# Side-chain replacements in a minibinder against diaminopimelate epimerase

The target, diaminopimelate epimerase from Bacteria candidate phyla, had this sequence: MKIDFFMKVSGSGNDFIIIDNRDGLKRPSPSNIKKICKEKTGIGADGLILLEKGEKGCDFRMVYFNNDGNEAEMCGNGGRSVVLFAYLMKIVKKRDLIFCSKKGKHRAQIKDGNVVKLQLSTPHSLKENLKIKTDGRTFIGSFINTGVPHFVIELDDIESIDVKNIGRKIRFLKVFGKDGTNVNFVKRIKKGVIKIRTYERGVEDETLSCGTGSVASAVIISKKYSIPSPLKVVARSGEILKVYFDENYSEVFLEGKVTPVFLGYNLL

The 71-residue binder began as: MDDKKIIEIPFKTTKELLEKMDELIKLLESGEIDIDNVNIRVSSKNKSPETIWLMIEFFKKLRRFLKRNSR

Computed backbone of the complex, before any changes:
């Protein structure tokens, strides 16, 4: 595949190979994508993003492929990464923009220091103060959907909890239906700051960072204690994310640093 | 098993990047390097937009050189 260059970009522990494809000429096969994204023998990435010409109302279109070669819906880390790419490549010349994906339109803002603020799905289906029991222990938490289902449990101590084993059992409880839930263990650190540990559905393990989990946790804690926007979220990785929301939590944004790793010529 | 050669170009200063570009051009002109058989990667620890724009200008200059020398 003949390409001028690409950028490898990292967002909150996910990395992406991003290509300007506004001319529509790059059409990688699933096999090509697997080879390009493969660790050690390829470039290595969680996915490939094509930046394409936007339809009316969008500054550009994001087409996202997982490293297994399959096209997928926009993810928050990929969305923040392609926004910074577009800005650095001068594809967009303004800091407030809208891009399109399979999920629809997404508002984004580029801030100094390679920080991107990205609109995420409107939270819905809030159910507060659910009691659940597993391993002989009762947990009280709240459920919310931030694009995917999240159960949020506030604890005084999240460092000693066995996130993988307890998270897995909660993940599969019948109360959450056949789709189950992601599970977030949250502690308030100080005013306006929470720390989280997340068991991610699909990964089926604790992850170092979860954008939708950060939004879910921030919204639940903000609502519980009347904490104003923005709320800082310390991920397990130590990364600090910010969650912005309006009074009614109808619009939510996730903000975090995005890191250009390198620019390259020729993919394989 | 035919992996392309990776040419890594880390840099700290604009002068260093320009010197490495001149060296790359000389290797391409001499035929010591065939552009179709190499992967080129440019990086810096400085992630500022200004530094990234220097990397982009590096590749734009490379593209112009390759276009002039393709017949």
């Amino acid at each position: 595949m003949k390409i001028d260059f690409f950028m490898k970009v990292s967002g909150s522990g996910n990395d992406f190979i991003i290509i300007d494809n506004r001319d529509g000429l790059k059409r990688p096969s699933p096999s090509n994508i697997k080879k390009i994204c493969k660790e050690k023998t390829g470039i290595g990435a969680d996915g490939l993003i094509l930046l394409e010409k936007g339809e009316k109302g969008c500054d550009f279109r994001m087409v996202y492929f997982n490293n297994d070669g399959n096209e997928a819906e926009m993810c928050g880390n990929g969305g923040r990464s392609v926004v910074l790419f577009a800005y650095l490549m001068k594809i967009v010349k303004k800091r407030d923009l809208i891009f399109c994906s399979k999920k629809g339109k997404h508002r984004a803002q580029i801030k100094d220091g390679n920080v991107v603020k990205l609109q995420l799905s409107t939270p819905h289906s809030l159910k507060e103060n659910l009691k659940i029991k597993t391993d002989g222990r009762t947990f009280i938490g709240s459920f919310i959907n931030t694009g995917v289902p999240h159960f949020v449990i506030e604890l005084d101590d999240i460092e000693s909890i066995d996130v993988k084993n307890i998270g897995r059992k909660i993940r599969f409880l019948k109360v959450f239906g056949k789709d189950g839930t992601n599970v977030n263990f949250v502690k308030r650190i100080k005013k306006g700051v929470i720390k989280i540990r997340t068991y991610e559905r699909g990964v089926e393990d604790e992850t170092l960072s979860c954008g939708t989990g950060s939004v879910a946790s921030a919204v639940i804690i903000s609502k519980k204690y009347s904490i104003p926007s923005p709320l800082k979220v310390v991920a397990r990785s130590g990364e600090i994310l910010k969650v912005y929301f309006d009074e009614n939590y109808s619009e939510v944004f996730l903000e975090g640093k995005v890191t250009p790793v390198f620019l390259g010529y020729n993919l394989l | 098993m035919d992996d392309k050669k990776i040419i890594e170009i880390p840099f700290k200063t604009t002068k260093e990047l320009l010197e490495k570009m001149d060296e790359l051009i000389k290797l391409l002109e001499s035929g010591e390097i065939d552009i179709d058989n190499v992967n080129i990667r440019v990086s810096s620890k400085n992630k500022s937009p200004e530094t990234i724009w220097l990397m982009i200008e590096f590749f734009k200059k490379l593209r112009r050189f390759l276009k002039r020398n393709s017949r």

The site centred on the target's C-terminal strand, around Phe262 to Tyr265, with which the binder's second strand paired. The binder's second helix covered target Phe5, Leu88, Met89 and Leu263, while its loops reached target Asn114, Pro260, Asn266 and Leu268. All structures and binding outcomes described here were computed, and none was tested by experiment. Each variant was compared with the parent sequence, meaning the best design up to that point.

## The paired strands and their flanks

Carrying I40Y and K47Q, the binder was predicted to attach far less firmly. Its Ile40 had made a backbone hydrogen bond with target Tyr265, and its Lys47 had lain against target Thr259 and Pro260, hydrogen bonding to Asn114 and the backbone of Pro260 and Val261. The variant could not be placed reliably on the target. Glutamine lacks lysine's charge and reach, but the bulky tyrosine could equally have been responsible.

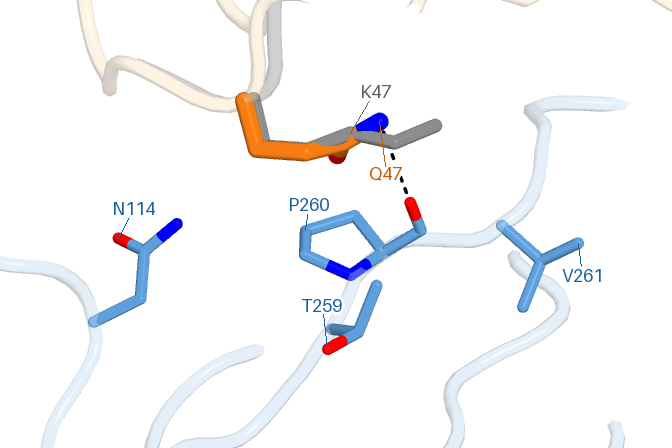
K47Q near target Asn114, Thr259, Pro260 and Val261, with the old side chain gray, the new one orange and target residues blue. Each close-up shows one of several predicted models, with close polar atoms joined by dashes; the text goes by what most predictions agree on, which may be fewer bonds.

With V38A and R41F in place, predicted binding fell sharply. Binder Phe41 touched target Phe6 as well as Phe262, which arginine had already reached. Ala38, however, lost valine's backbone hydrogen bond to target Asn266, and contacts with target Leu263 and Leu268 lapsed elsewhere. Alanine favors strands less than valine does, so the pairing may have loosened.

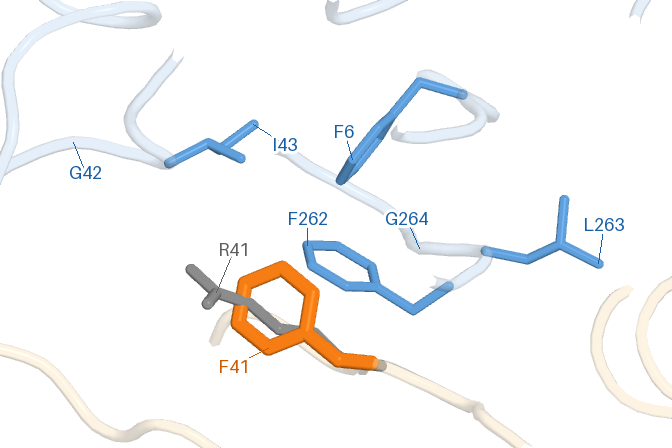
R41F beside target Phe6 and Phe262.

For I40W with L66F, modelled binding was much lower. Binder Trp40 kept the backbone bond to target Tyr265 and added side-chain contact, while Phe66 met that tyrosine as leucine had. Binder Ile35 lost its hold on target Tyr265 and Asn266, suggesting that the larger rings crowded a neighbor away.

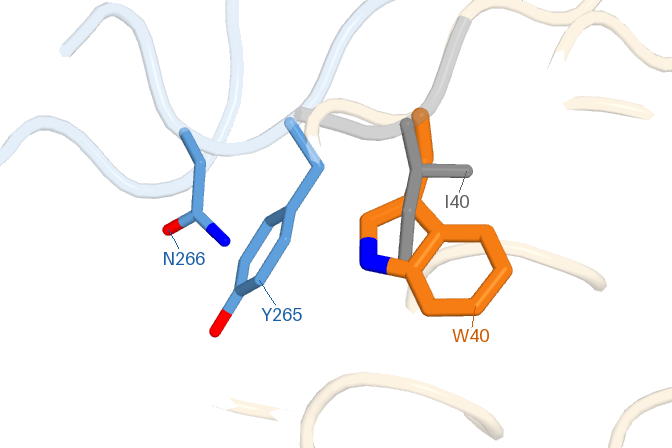
I40W beside target Tyr265 and Asn266.

## The helix and strand around target Tyr265

The variant carrying F59Y and L66I was expected to attach much more weakly. Binder Phe59 had rested on target Phe5, Leu263, Gly264 and Tyr265, whereas tyrosine retained only Phe5 and Tyr265. Its hydroxyl may have been awkward in this largely nonpolar patch. Binder Ile66 still reached target Tyr265, although its branching suits a helix less well than leucine's and may have contributed.

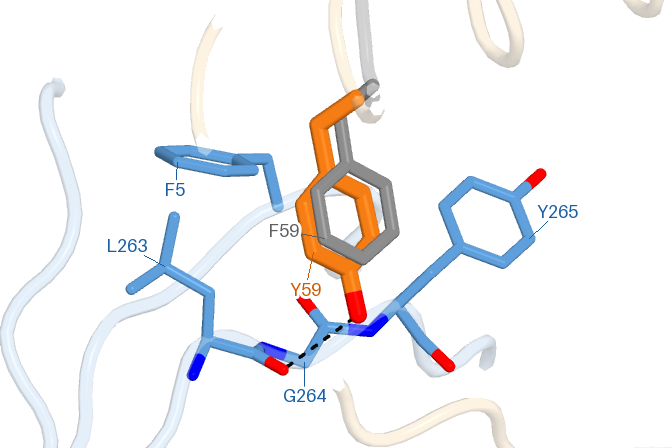
F59Y among target Phe5, Leu263, Gly264 and Tyr265.

With N39D and F59A, predicted binding dropped steeply. Binder Ala59 reached only target Phe5, and Asp39 merely grazed Tyr265 and Asn266, where asparagine had sat against Asn266. Binder Met55 and Arg63 gained contacts, but Lys4 and Ile56 lost some. An underfilled patch, a new charge on the strand, or both could explain the decline.

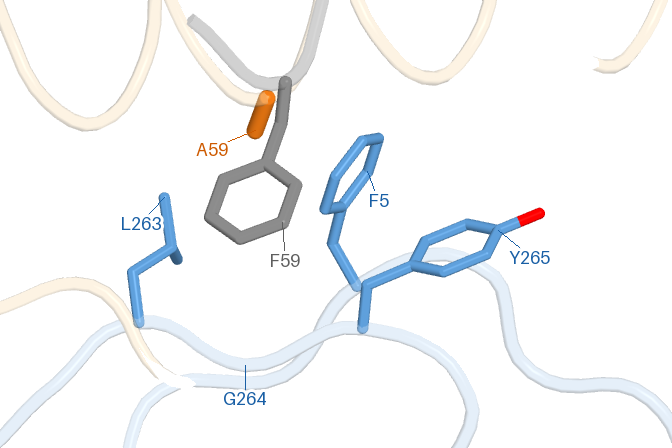
F59A facing target Phe5, Leu263, Gly264 and Tyr265.

For I40V, computed binding was essentially steady, and the parent sequence was retained. Valine preserved the backbone bond with target Tyr265, and binder Lys4 gained a hydrogen bond to target Asn266. Both valine and isoleucine are compact, β-branched strand formers, which appeared sufficient here.

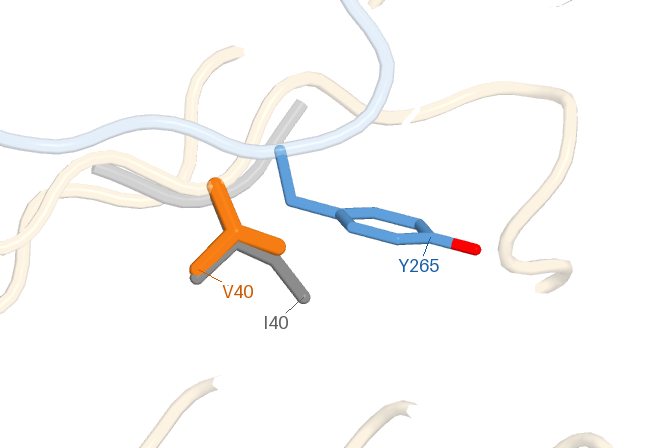
I40V next to target Tyr265.

Carrying F59L and S70G, the binder was predicted to attach more firmly, and this variant became the parent sequence. Its Leu59 covered the same target residues as phenylalanine, and position 70 made no lasting contact before or after. Binder Lys4 left target Leu268 and hydrogen bonded to the side chain and backbone of Asn266, while binder Asn39 bonded to the backbone of target Tyr265. Leucine may have let the neighboring strand settle, although its effect was not separated from that of Gly70.

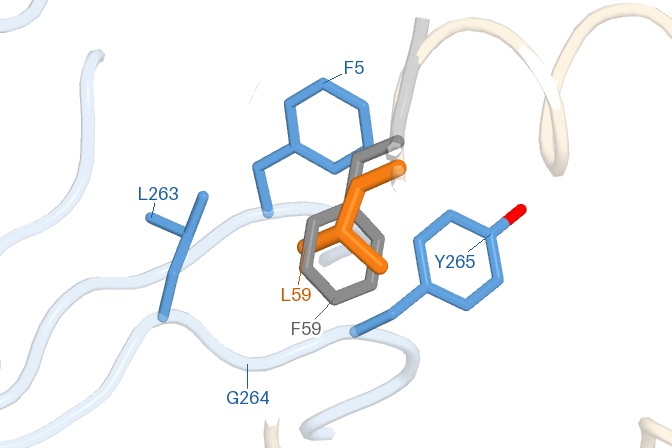
F59L among target Phe5, Leu263, Gly264 and Tyr265.

## The strand from target Phe262 to Asn266

With R41E in place, modelled binding fell. Glutamate still lay against target Phe262, but the bonds just gained by binder Lys4 and Asn39 disappeared. Arginine can lay its long chain and flat, cationic tip across an aromatic ring, an arrangement that a shorter, acidic side chain would probably reproduce poorly.

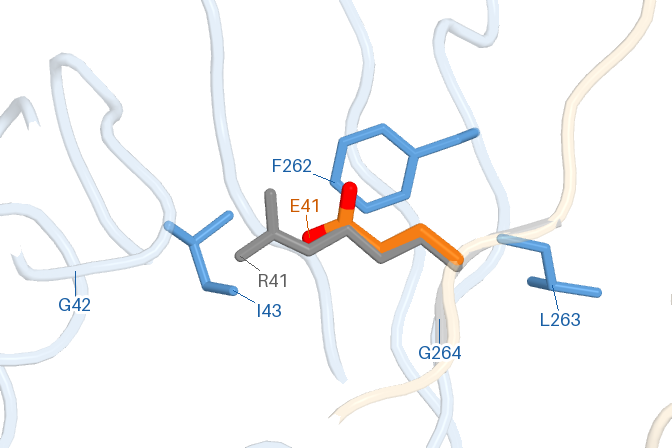
R41E near target Phe262, Leu263 and Gly264.

For D2M with V42Q, predicted binding was far lower. Binder Asp2 had only brushed target Thr41, whereas Val42 had shared a backbone hydrogen bond with target Leu263. No dependable complex emerged. A flexible, polar glutamine in the paired strand seemed the likelier cause, but neither replacement was examined alone.

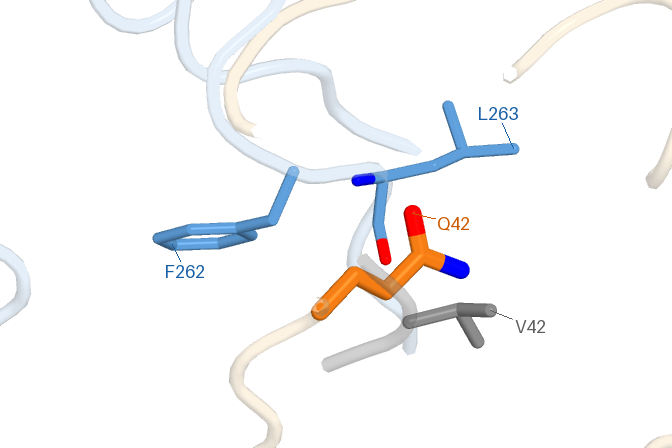
V42Q near target Phe262 and Leu263, with the variant laid onto the earlier design's pose.

Carrying N39K alone, the binder was expected to attach far less firmly. Its Asn39 had hydrogen bonded to the backbone of target Tyr265 and Asn266, and with lysine the binding arrangement became uncertain. Since the aspartate variant had also fared badly, albeit with another replacement, this position may be intolerant of charge.

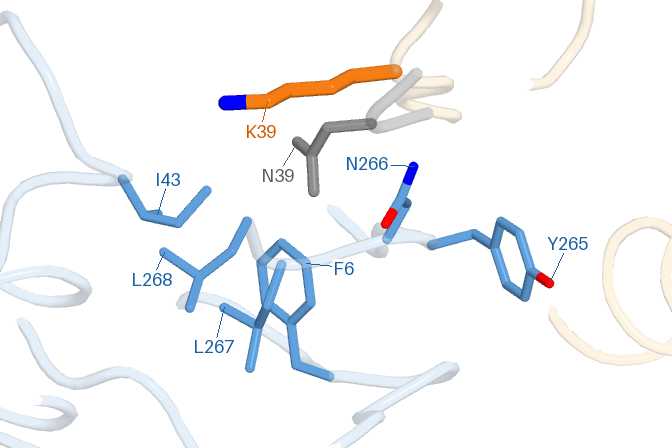
N39K near target Phe6, Tyr265 and Asn266.

## The target's aromatic and nonpolar patches

With L59N and L62F in place, predicted binding fell greatly. Binder Leu59 had filled the patch at target Phe5 and Leu263 to Tyr265, and Leu62 had leaned on Tyr265. The variant had no trustworthy placement. Burying a polar amide at 59 was plausibly costly, and a ring at 62 may have added crowding.

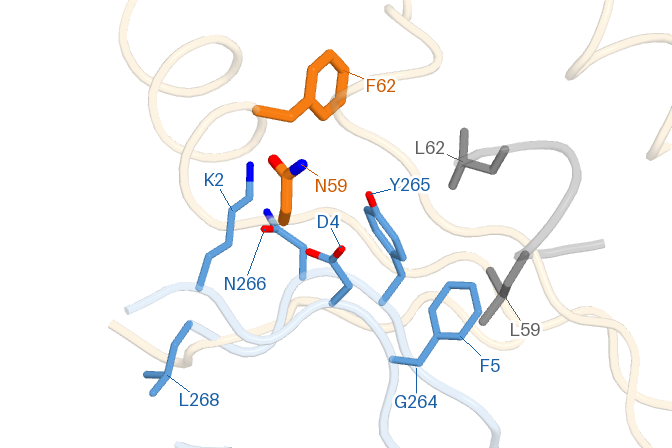
L59N and L62F near target Phe5, Gly264 and Tyr265, with the variant laid onto the earlier design's pose.

For R41I, computed binding was lower. Isoleucine maintained contact with target Phe262, but binder Ser43 and Met55 lost theirs, and binder Asn39 lost its bond to target Tyr265. Removing arginine had now proved unfavorable with both an acidic and a hydrophobic substitute, so simply touching the ring seemed insufficient.

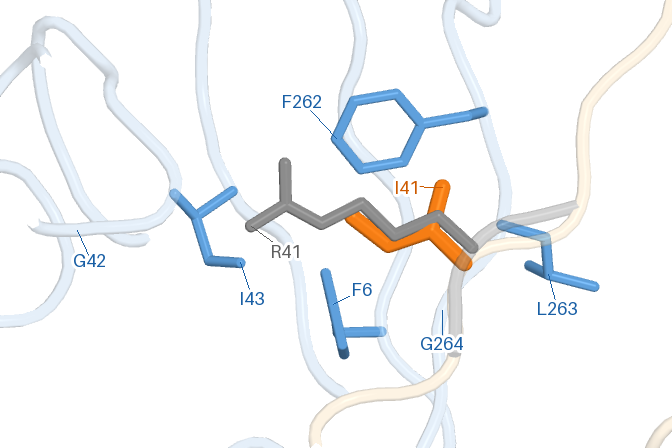
R41I near target Phe6, Phe262 and Leu263.

Carrying R41Y and L62Y, the binder was predicted to attach less firmly. Its Tyr41 spanned target Phe6 and Phe262, its Tyr62 stayed on target Tyr265, and its Arg63 also reached that ring. However, binder Lys4 lost its bonds to target Asn266, and binder Ile35 parted from Tyr265. As in the Phe41 variant, extra aromatic contact accompanied losses elsewhere.

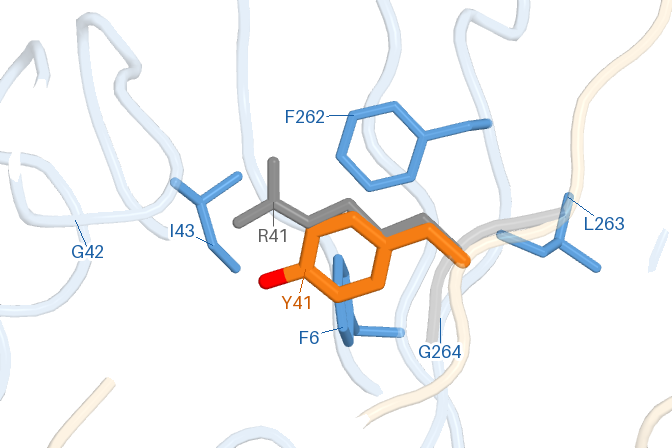
R41Y beside target Phe6 and Phe262.

With R41I and W53G together, modelled binding fell steeply, further than with R41I alone. Binder Ile41 again touched target Phe262, while Ser43 and Asn39 lost contacts. Binder Trp53 had hydrogen bonded to the backbone of target Leu88 and lain along Lys90, and glycine did neither. The additional loss therefore pointed to W53G, which removed an anchor and probably also destabilized the helix.

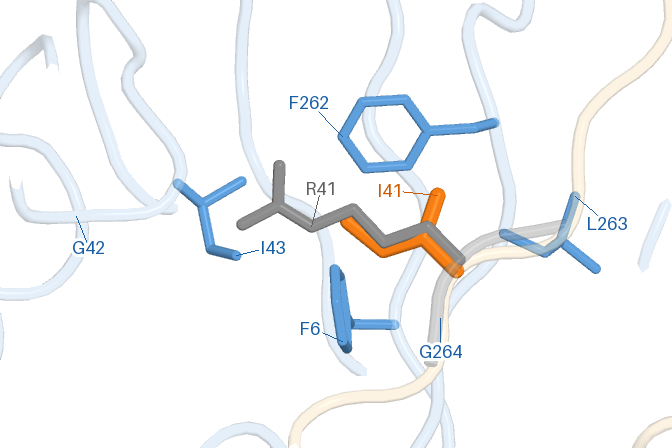
R41I near target Phe6, Phe262 and Leu263, in the variant that also carried W53G.

## The surroundings of target Asn266

For K4N with K60L, predicted binding was much lower. Binder Lys4 had bonded to target Asn266, whereas the shorter asparagine only skimmed Leu268. Binder Leu60 failed to keep lysine's contact with target Phe5, and binder Asn39 lost its hydrogen bonds. The length of either lysine may have mattered.

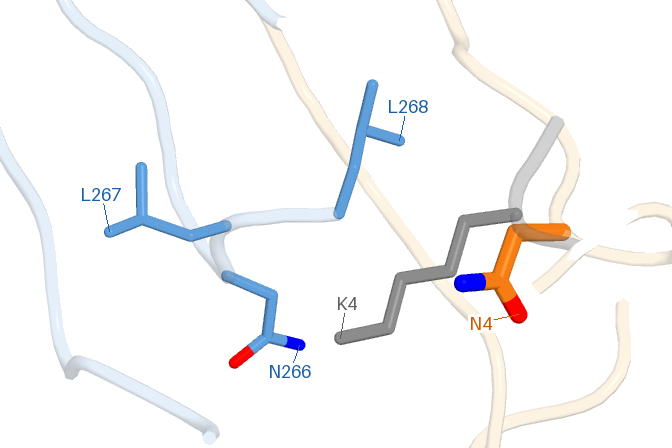
K4N near target Asn266, Leu267 and Leu268.

Carrying V38T and M55A, the binder was expected to attach more firmly, and this became the new parent sequence. Its Thr38 kept the backbone bond to target Asn266, retaining the β-branching that alanine had lacked. Its Ala55 touched target Leu263 but gave up methionine's contact with Phe262. Binder Asn39 also lost its bond to target Asn266, and Leu59 its contact with Tyr265. The contacts thus did not explain the gain, and neither replacement could be credited alone.

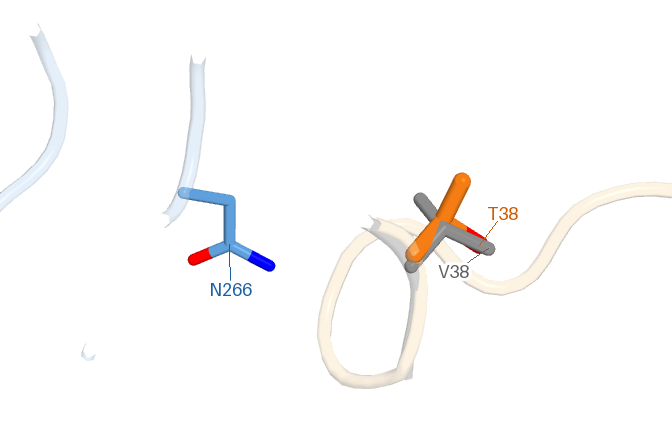
V38T beside target Asn266.

With M1G and D36K in place, predicted binding stayed about level, and neither replacement was kept. Binder Met1 had only grazed target Asn32, Lys35 and Leu268, and glycine made no stable contact. Binder position 36 brushed target Asn266 with either charge. Both loop positions appeared peripheral.

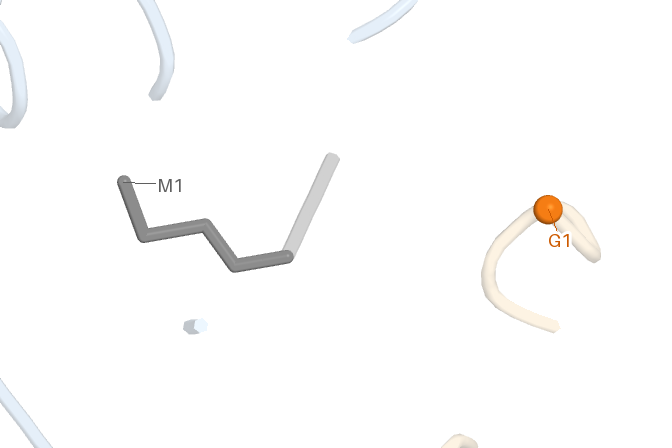
M1G, with the old binder laid onto the new pose and no target residue close enough to be drawn.

For N39L, computed binding was higher, and the replacement was carried forward. Binder position 39 exchanged its hydrogen bond to the backbone of target Tyr265 for nonpolar contact with Phe6, while binder Ile35 lost contact with Tyr265. Covering an aromatic ring with leucine apparently outweighed these losses. Proximity to that ring could also explain the poor showing of the variants with aspartate or lysine here.

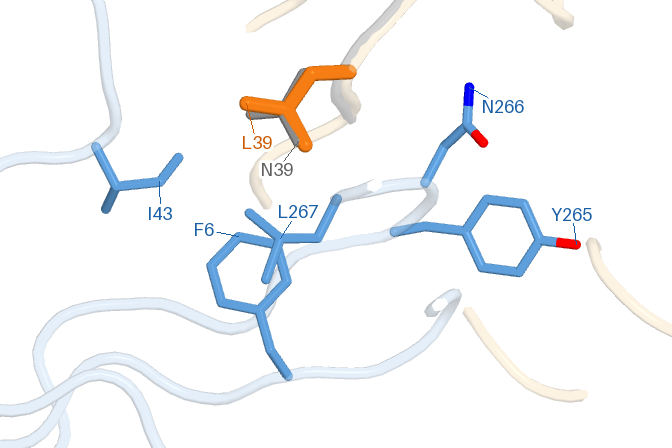
N39L near target Phe6, Tyr265 and Asn266.

## What the target asks of a binder

The best design combined V38T, N39L, M55A, F59L and S70G. It had a confidently modelled interface and was predicted to bind far better than the starting design.

Its sequence was: MDDKKIIEIPFKTTKELLEKMDELIKLLESGEIDIDNTLIRVSSKNKSPETIWLAIEFLKKLRRFLKRNGR

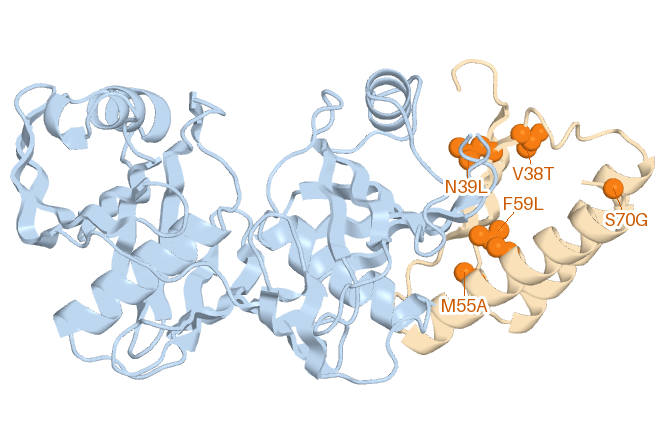
The final complex, with the target pale blue, the binder pale orange and side chains that differ from the start as orange spheres.

The predictions favored a binder strand whose positions 38, 40 and 42 made backbone bonds to target Asn266, Tyr265 and Leu263, all three carrying compact, β-branched side chains. Between them, leucine was preferred at 39, against target Phe6, and arginine at 41, against target Phe262. These two preferences rested on single replacements and were the best supported.

On the binder's helix, the predictions favored tryptophan at 53, beside target Leu88 and Lys90, and a medium-sized nonpolar residue at 59, over target Phe5, Leu263 and Gly264. Leucines at 62 and 66 remained against target Tyr265, and alanine sufficed at 55. The favored design also kept binder Lys4, Lys47 and Lys60, whose individual contributions were not isolated, and the untested salt bridge from binder Arg63 to target Asp4.

The predictions argued against lysine at binder position 39, replacing Arg41, and glycine at 53. Less certainly, because the replacements came in pairs, they disfavored aspartate at 39, aromatic rings at 40, 62 or 66, glutamine at 42, and very small or polar residues at 59. Added contact was a poor guide on its own, since several variants that gained it lost the hydrogen bonds around target Asn266 and were predicted to bind less well.